Biochemist: Our target is a VapC family toxin from a type II toxin-antitoxin system of Pseudomonadota.

Target: MIGLDTNVLVRLLTADDENQLEAATRMMTPFEGIAHSFYINDMVLVELVWVLRRLYGFAREDCLLAIQALLNSDAYAFEDRARLAVILNLCKEQEHDFADAMIVFKNTAASCEYTATFDKAMSGLLYVKVI

Starting minibinder, 73 residues: MRRRRERVAFLVEFRYKKTGRVTYVAIFPADDDDDDEDVNEEKARRRAERYERRFLKQLPNFTATITKIRLRR

A model of the two together, with the target as the first chain:
Amino acid sequence: MIGLDTNVLVRLLTADDENQLEAATRMMTPFEGIAHSFYINDMVLVELVWVLRRLYGFAREDCLLAIQALLNSDAYAFEDRARLAVILNLCKEQEHDFADAMIVFKNTAASCEYTATFDKAMSGLLYVKVI
Amino acid sequence: MRRRRERVAFLVEFRYKKTGRVTYVAIFPADDDDDDEDVNEEKARRRAERYERRFLKQLPNFTATITKIRLRR
Repeated sequence: MIGLDTNVLVRLLTADDENQLEAATRMMTPFEGIAHSFYINDMVLVELVWVLRRLYGFAREDCLLAIQALLNSDAYAFEDRARLAVILNLCKEQEHDFADAMIVFKNTAASCEYTATFDKAMSGLLYVKVI
Repeated sequence: MRRRRERVAFLVEFRYKKTGRVTYVAIFPADDDDDDEDVNEEKARRRAERYERRFLKQLPNFTATITKIRLRR
């Protein structure tokens, strides 16, 4: 199993650099037909959304679609696939920011009583306290 | 100028021939600049088609589908 950084994943998703895309696809060749060969951690997912929005002009909904497409692909393994699926559905239904939801859900998974924040927009997520 | 409620994108899915399962994906949103929506859609389609050809040249045991999707909000 091979870990991916954000830039490799961006090349695969957007194909905006021919040489780096060719290198990435060459890396993938030995794993052809092997499920869950490439690991995407939660830090990479959060950075991916930021890069796609800020540098590639993706709308919020495009970023959520991209993450859903990665979840639907059998090439990738994640830290917690079930948690990620819940976060995606929540963000689509309730318009929460993806990074905010990731922060709150990971803090809750670590048995934090609540997530403290100055951001009133986060108050709609469970176990959040605006201070 | 009002923003449209929909944005076009092209989703490319690569399926492994032996399993029929989606293995890799790419997404090509149409640019959201002020001009020529048909031109921006066609540019995104051409980028998706170019990626499809390059991917399948490198990994010929996959098949590909390109789907135009509409994203809201």

How does the binder sit?

Structural biologist: The structures and binding effects we discuss are computed, not observed. The binder's second strand lies along the target, making backbone hydrogen bonds from Val22 to target Asp74 and from Ile27 to target Leu13. Its helix sets Tyr51 against target Ala15 and Leu21, while the other strands and loops add contacts. We compare each design with the best so far, the reference.

Biochemist: What happens with Tyr16Val and Arg54Ser in the binder?

Structural biologist: Predicted affinity is much lower. Tyr16, on the first strand, rests against target Glu32 and Gly33, and the helix's Arg54 forms a salt bridge with target Glu18. Valine has less reach and serine lacks the charge, but the variant cannot be placed reliably, and either swap could be responsible.

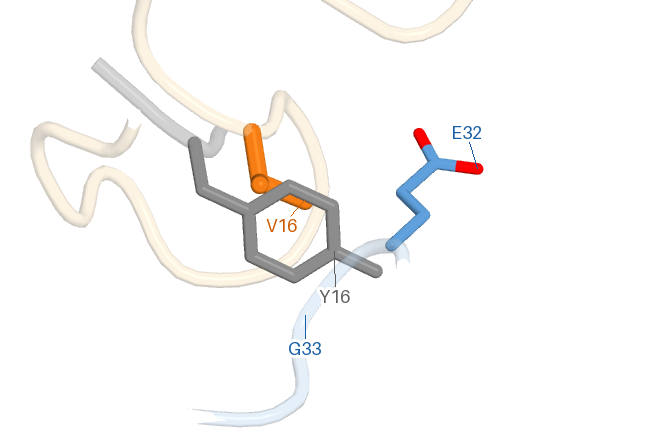
Tyr16Val beside target Glu32 and Gly33, with the old side chain gray, the new one orange and target residues blue. Only one of the repeated predictions is pictured each time, with dashes for its possible hydrogen bonds; the discussion ignores those that don't recur across predictions.

Biochemist: And Thr23Phe with Phe28Tyr?

Structural biologist: That gives much lower predicted affinity. Both sit on the second strand, Thr23 against target Ala75 and Phe28 against target Ala15. The added ring or hydroxyl may fit poorly there, though the binding arrangement is too uncertain to tell.

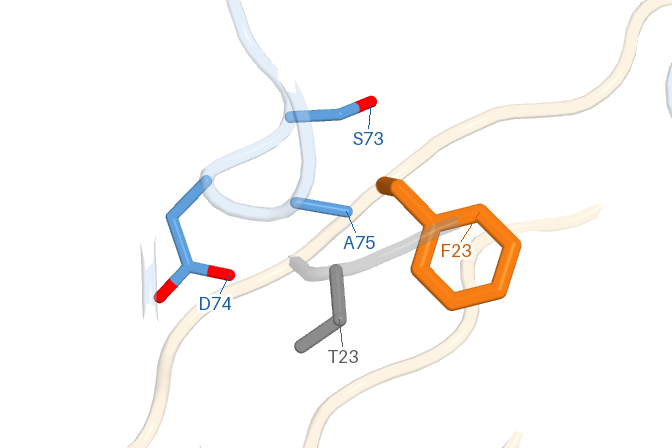
Thr23Phe overlaid on the reference pose, near target Ser73, Asp74 and Ala75.

Biochemist: How about Arg7Leu and Tyr51Arg?

Structural biologist: Predicted affinity is far lower. Arg7, on the first strand, hydrogen-bonds to the backbone of target Gly57, which a leucine side chain cannot do. Arginine at 51 would bring a charge to the nonpolar target Ala15 and Leu21. Either might explain why no dependable complex emerges.

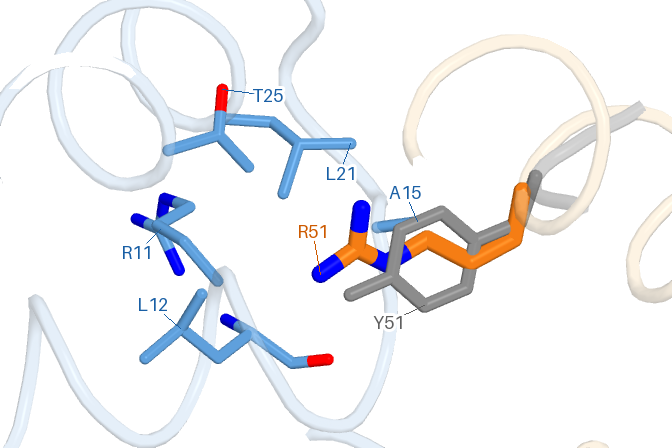
Tyr51Arg overlaid on the reference pose, near target Leu12, Ala15 and Leu21.

Biochemist: What about Tyr51Leu with Phe62Asn?

Structural biologist: Again, predicted affinity is much lower, and the placement is uncertain. The binder gives up the ring against target Ala15 and Leu21, and the third-strand ring against target Glu32. Lost contact surface is a plausible cause, but we cannot separate the swaps.

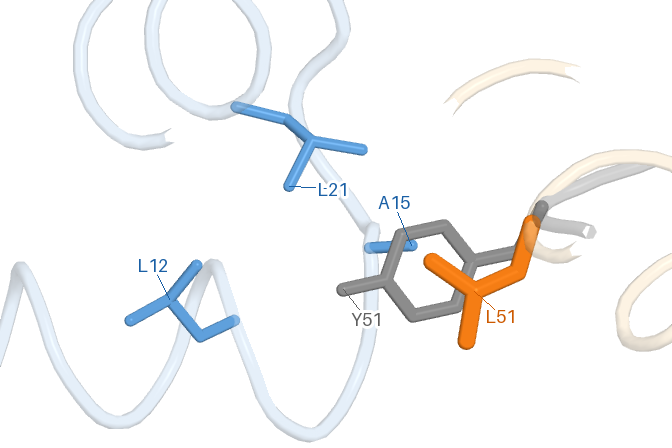
Tyr51Leu overlaid on the reference pose, with target Leu12, Ala15 and Leu21.

Biochemist: And Val22Thr plus Ile27Ser?

Structural biologist: This design has far lower predicted affinity and no trustworthy pose. The original residues bond to target Asp74 and Leu13 through backbone atoms, which the replacements also have. However, Ile27 also meets target Ala66, and a small, polar serine may cover it poorly. The starting design remains the reference.

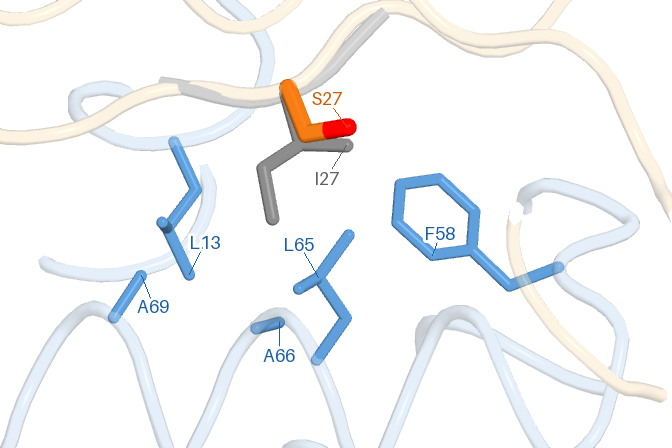
Ile27Ser overlaid on the reference pose, among target Leu13, Phe58, Leu65 and Ala66.

Biochemist: What do Leu59Met and Arg72Lys do?

Structural biologist: Predicted affinity is much higher, and both swaps enter the reference. In the loop after the helix, Leu59 touches target Thr29; the longer, flexible methionine also reaches target Glu32. Binder residue 72, in the tail, only grazes target Glu61 either way. Elsewhere, binder Arg7, Val25 and Phe55 gain contacts with target Ala59, Leu70 and Thr25 respectively, while binder Asn61 stops leaning on Glu32. The fit may improve broadly, but neither swap can take sole credit.

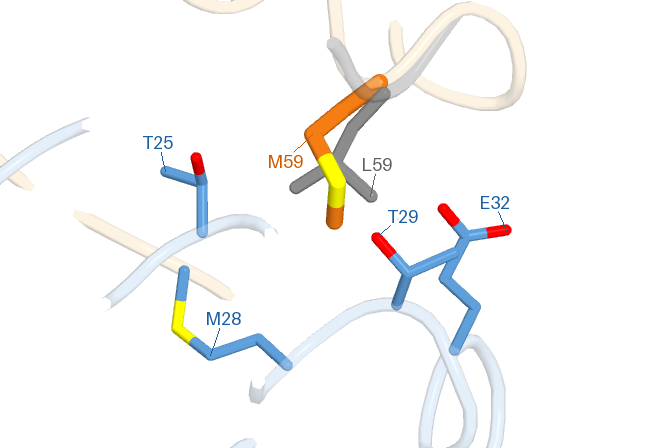
Leu59Met with target Thr25, Met28, Thr29 and Glu32.

Biochemist: From there, Pro29Asn and Leu71Asp?

Structural biologist: They leave predicted affinity much lower. Pro29, on the second strand, contacts target Phe58 and Asp62; asparagine keeps only Phe58. Leu71, on the third strand, lies against target Glu61, Asp62 and Leu65, whereas aspartate holds no lasting contact, perhaps repelled by those acidic residues. Binder Arg7 also loses its salt bridge to Asp62.

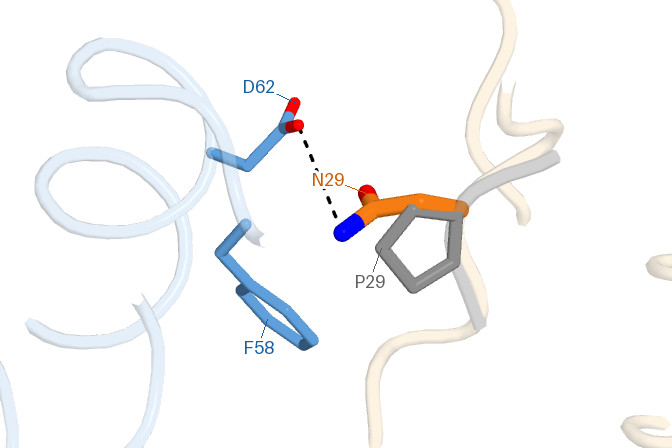
Pro29Asn beside target Phe58 and Asp62.

Biochemist: What about Thr23Gly alone?

Structural biologist: Predicted affinity is far lower. In the reference, Thr23 nestles against target Ala75 and shares a backbone hydrogen bond with it. Glycine removes the side chain and favors strands less than threonine does, so it may loosen this pairing. The variant's placement is unresolved.

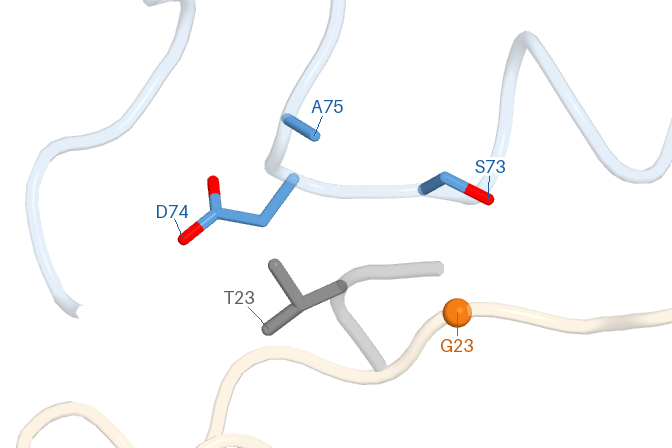
Thr23Gly overlaid on the reference pose, near target Ser73, Asp74 and Ala75.

Biochemist: And Arg3Pro with Gln58Thr?

Structural biologist: Predicted affinity is higher, so both carry forward. Binder residue 3, in a loop, has no persistent target contact before or after. On the helix, Gln58 touches and hydrogen-bonds to target Glu22 and Thr25, while threonine keeps just a hydrogen bond to Thr25. The contacts do not explain the gain.

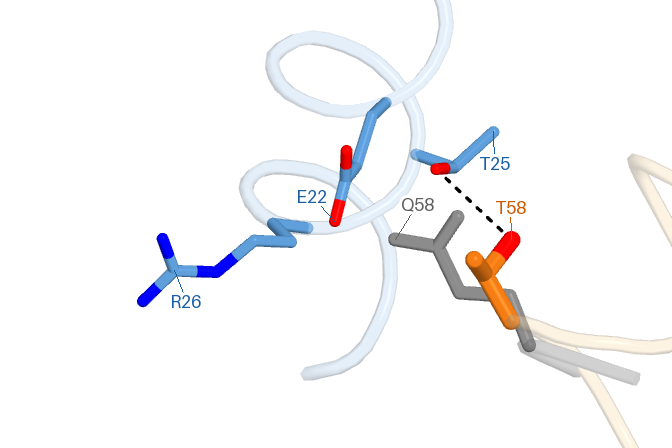
Gln58Thr with target Glu22, Thr25 and Arg26.

Biochemist: How do Leu11Met and Tyr51Ile fare?

Structural biologist: Their predicted affinity is much lower. Isoleucine still meets target Ala15 and Leu21 but loses tyrosine's hydrogen bond to the backbone of target Leu12. On the first strand, Met11 loses leucine's faint contact with target Ala69. Binder Ile27 also trades target Phe58 for Ala69, among other shifts. A branched side chain may suit position 51 poorly, but that swap is not isolated.

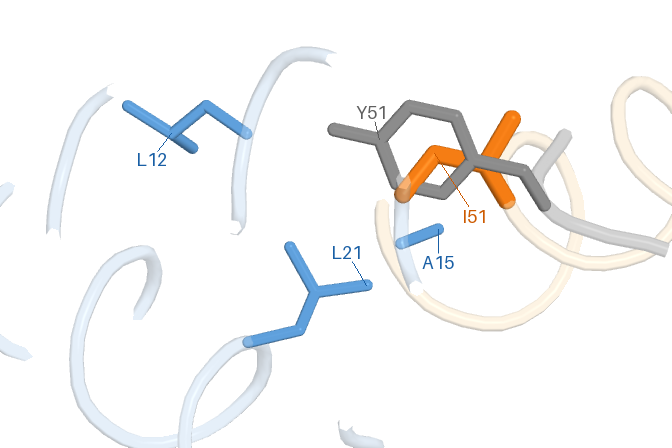
Tyr51Ile beside target Leu12, Ala15 and Leu21.

Biochemist: What about Phe62Met and Leu71Phe?

Structural biologist: Predicted affinity is lower. Phe71 keeps target Glu61 and adds Leu65, but Met62 lets go of target Glu32. Binder Met59 and Tyr16 also lose target Glu32 and Gly33 respectively. Losses around that target loop may outweigh any benefit from the larger residue at 71.

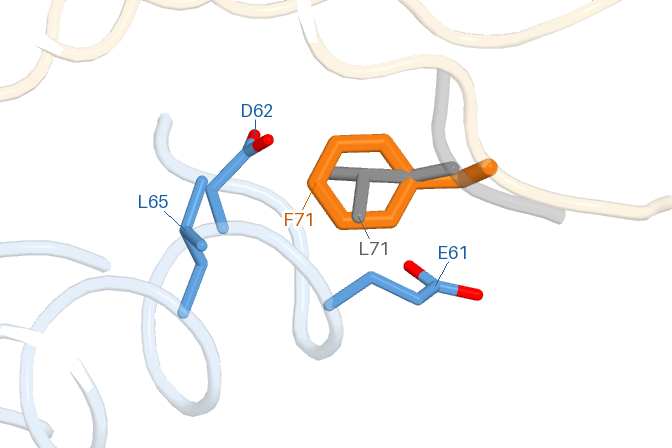
Leu71Phe with target Glu61, Asp62 and Leu65.

Biochemist: And Lys72Ala by itself?

Structural biologist: It makes predicted affinity much lower. Both residues merely brush target Glu61, so direct contacts do not explain it. Farther away, some contacts form, while binder Ile27 loses target Phe58 and binder Met59 loses target Thr25 and Glu32. A positive charge may help near the acidic Glu61, though that is an inference.

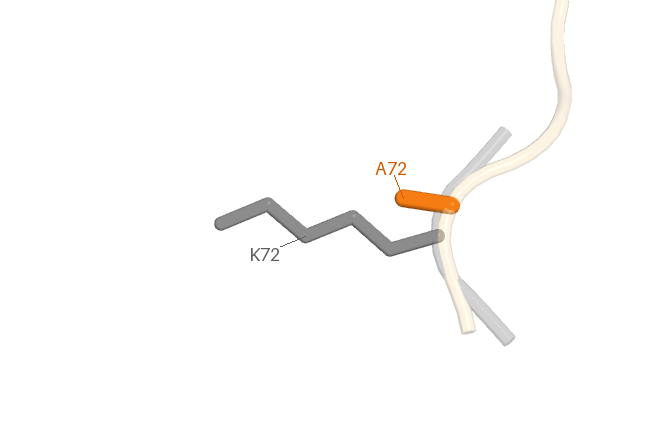
Lys72Ala, with no target residue near enough to draw.

Biochemist: What happens with Val25Asn and Met59Thr?

Structural biologist: Predicted affinity comes out far lower. Val25, on the second strand, covers target Ala69 and Leu70. Asparagine keeps Ala69 and hydrogen-bonds to its backbone, but loses Leu70. Met59 spans target Thr25, Met28 and Glu32 in this reference, whereas threonine hardly reaches Thr25. The new bond apparently cannot repay the lost packing.

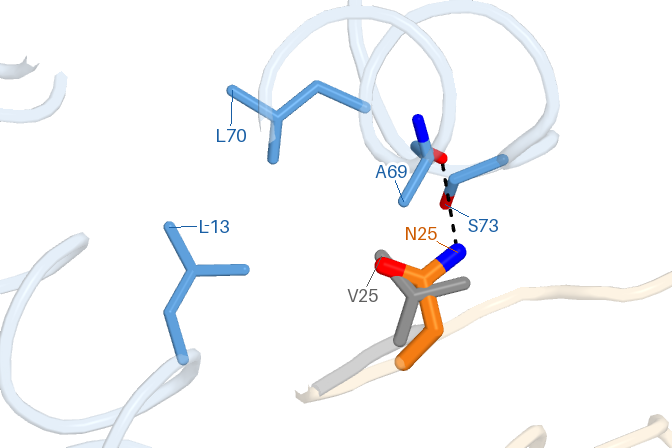
Val25Asn among target Leu13, Ala69, Leu70 and Ser73.

Biochemist: And Tyr51His alone?

Structural biologist: Predicted affinity is higher, and this becomes the reference. Histidine keeps target Ala15 but gives up Leu21 and the bond to Leu12, so that bond looks dispensable. Binder Thr23 trades packing against target Ala75 for a backbone hydrogen bond to Ser73, and binder Tyr24 shifts from target Phe38 and Ala75 to Leu12. A smaller flat ring may let the strand settle differently. Arginine, leucine and isoleucine lack a ring, although each comes with a second swap.

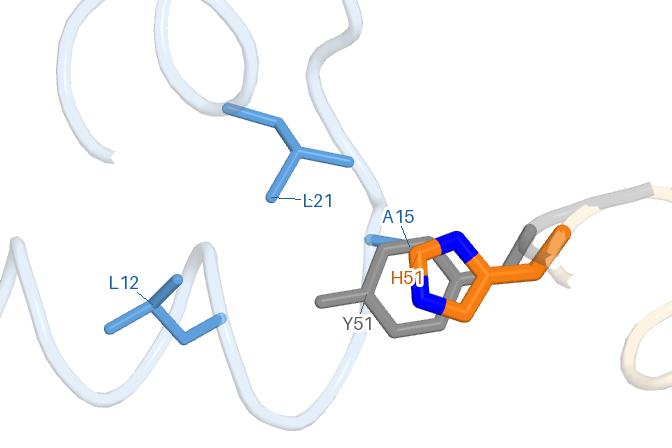
Tyr51His beside target Leu12, Ala15 and Leu21.

Biochemist: How about Arg7Met with Val25Met?

Structural biologist: Predicted affinity is much lower, with no reliable placement. Here Arg7 touches target Ala59 and forms a salt bridge with target Asp62, which neutral methionine cannot replace. At binder position 25, a longer side chain might crowd target Ala69. Either could contribute.

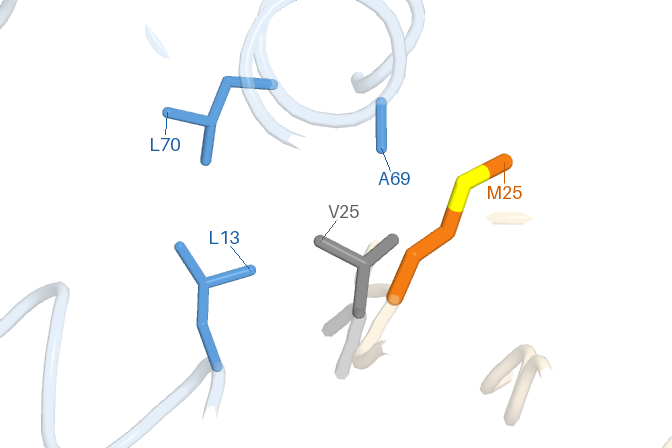
Val25Met with target Leu13, Ala69 and Leu70.

Biochemist: What does Ile27Asn do?

Structural biologist: Predicted affinity is far lower. Besides its backbone bond to target Leu13, Ile27 fits against target Phe58, Leu65 and Ala66. Burying a polar amide in that hydrophobic patch is probably costly, consistent with the serine design, though the variant's own contacts are uncertain.

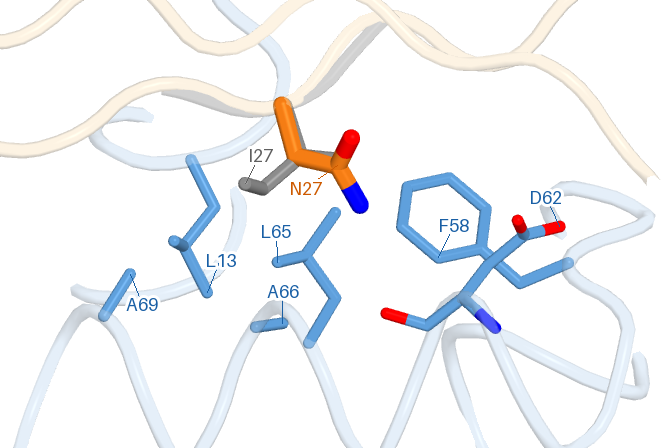
Ile27Asn overlaid on the reference pose, among target Leu13, Phe58, Leu65 and Ala66.

Biochemist: And Arg73Val?

Structural biologist: Predicted affinity is essentially unchanged, and the reference stays. At the binder's tip, either residue only skims target Glu61, so this charge seems to matter little.

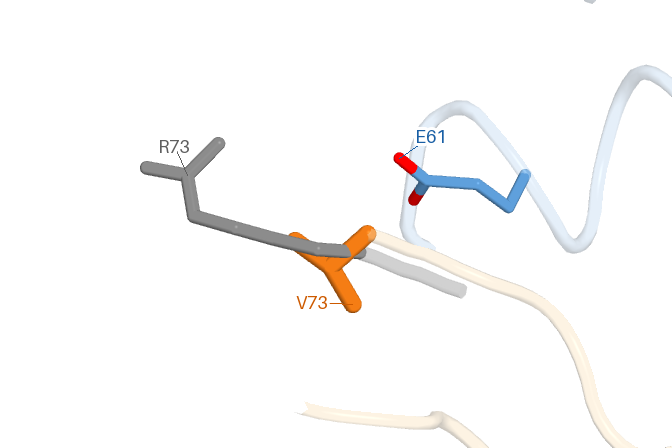
Arg73Val near target Glu61.

Biochemist: Which design is best overall?

Structural biologist: The one carrying Arg3Pro, Tyr51His, Gln58Thr, Leu59Met and Arg72Lys. Its predicted affinity is much higher than the starting design's, and its interface is modelled with confidence.

Sequence: MRPRRERVAFLVEFRYKKTGRVTYVAIFPADDDDDDEDVNEEKARRRAERHERRFLKTMPNFTATITKIRLKR

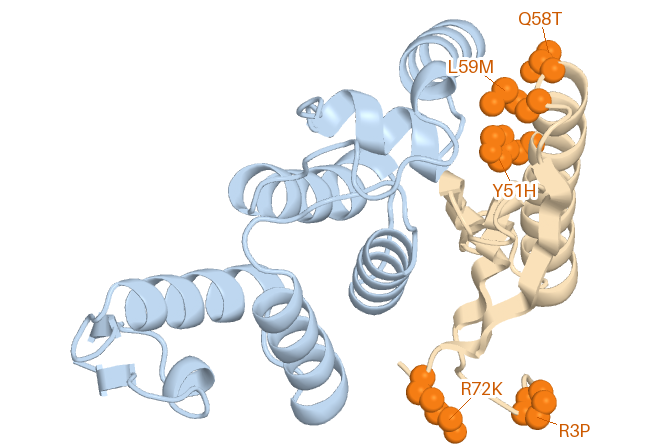
The whole final complex, with the target pale blue, the binder pale orange and side chains that differ from the start as orange spheres.

Biochemist: So what does this target want from a binder?

Structural biologist: The predictions favor a strand held by backbone hydrogen bonds to target Leu13 and Asp74. Single swaps give the clearest support to hydrophobic Ile27 against target Phe58, Leu65 and Ala66, strand-friendly Thr23, compact His51 beside target Ala15, and lysine over alanine at binder position 72.

Paired swaps suggest, less firmly, keeping the binder's Val25 small and nonpolar, Pro29 and Leu71 nonpolar, and rings at 16, 28 and 62. They also support binder Arg7 and Arg54 opposite target Asp62 and Glu18. Binder Pro3, Thr58 and Met59 accompany gains but make no clear target contact in the final model, so their roles remain open.

The predictions argue against polar residues at binder position 27, glycine at 23 and, more tentatively, a negative charge facing target Glu61 and Asp62.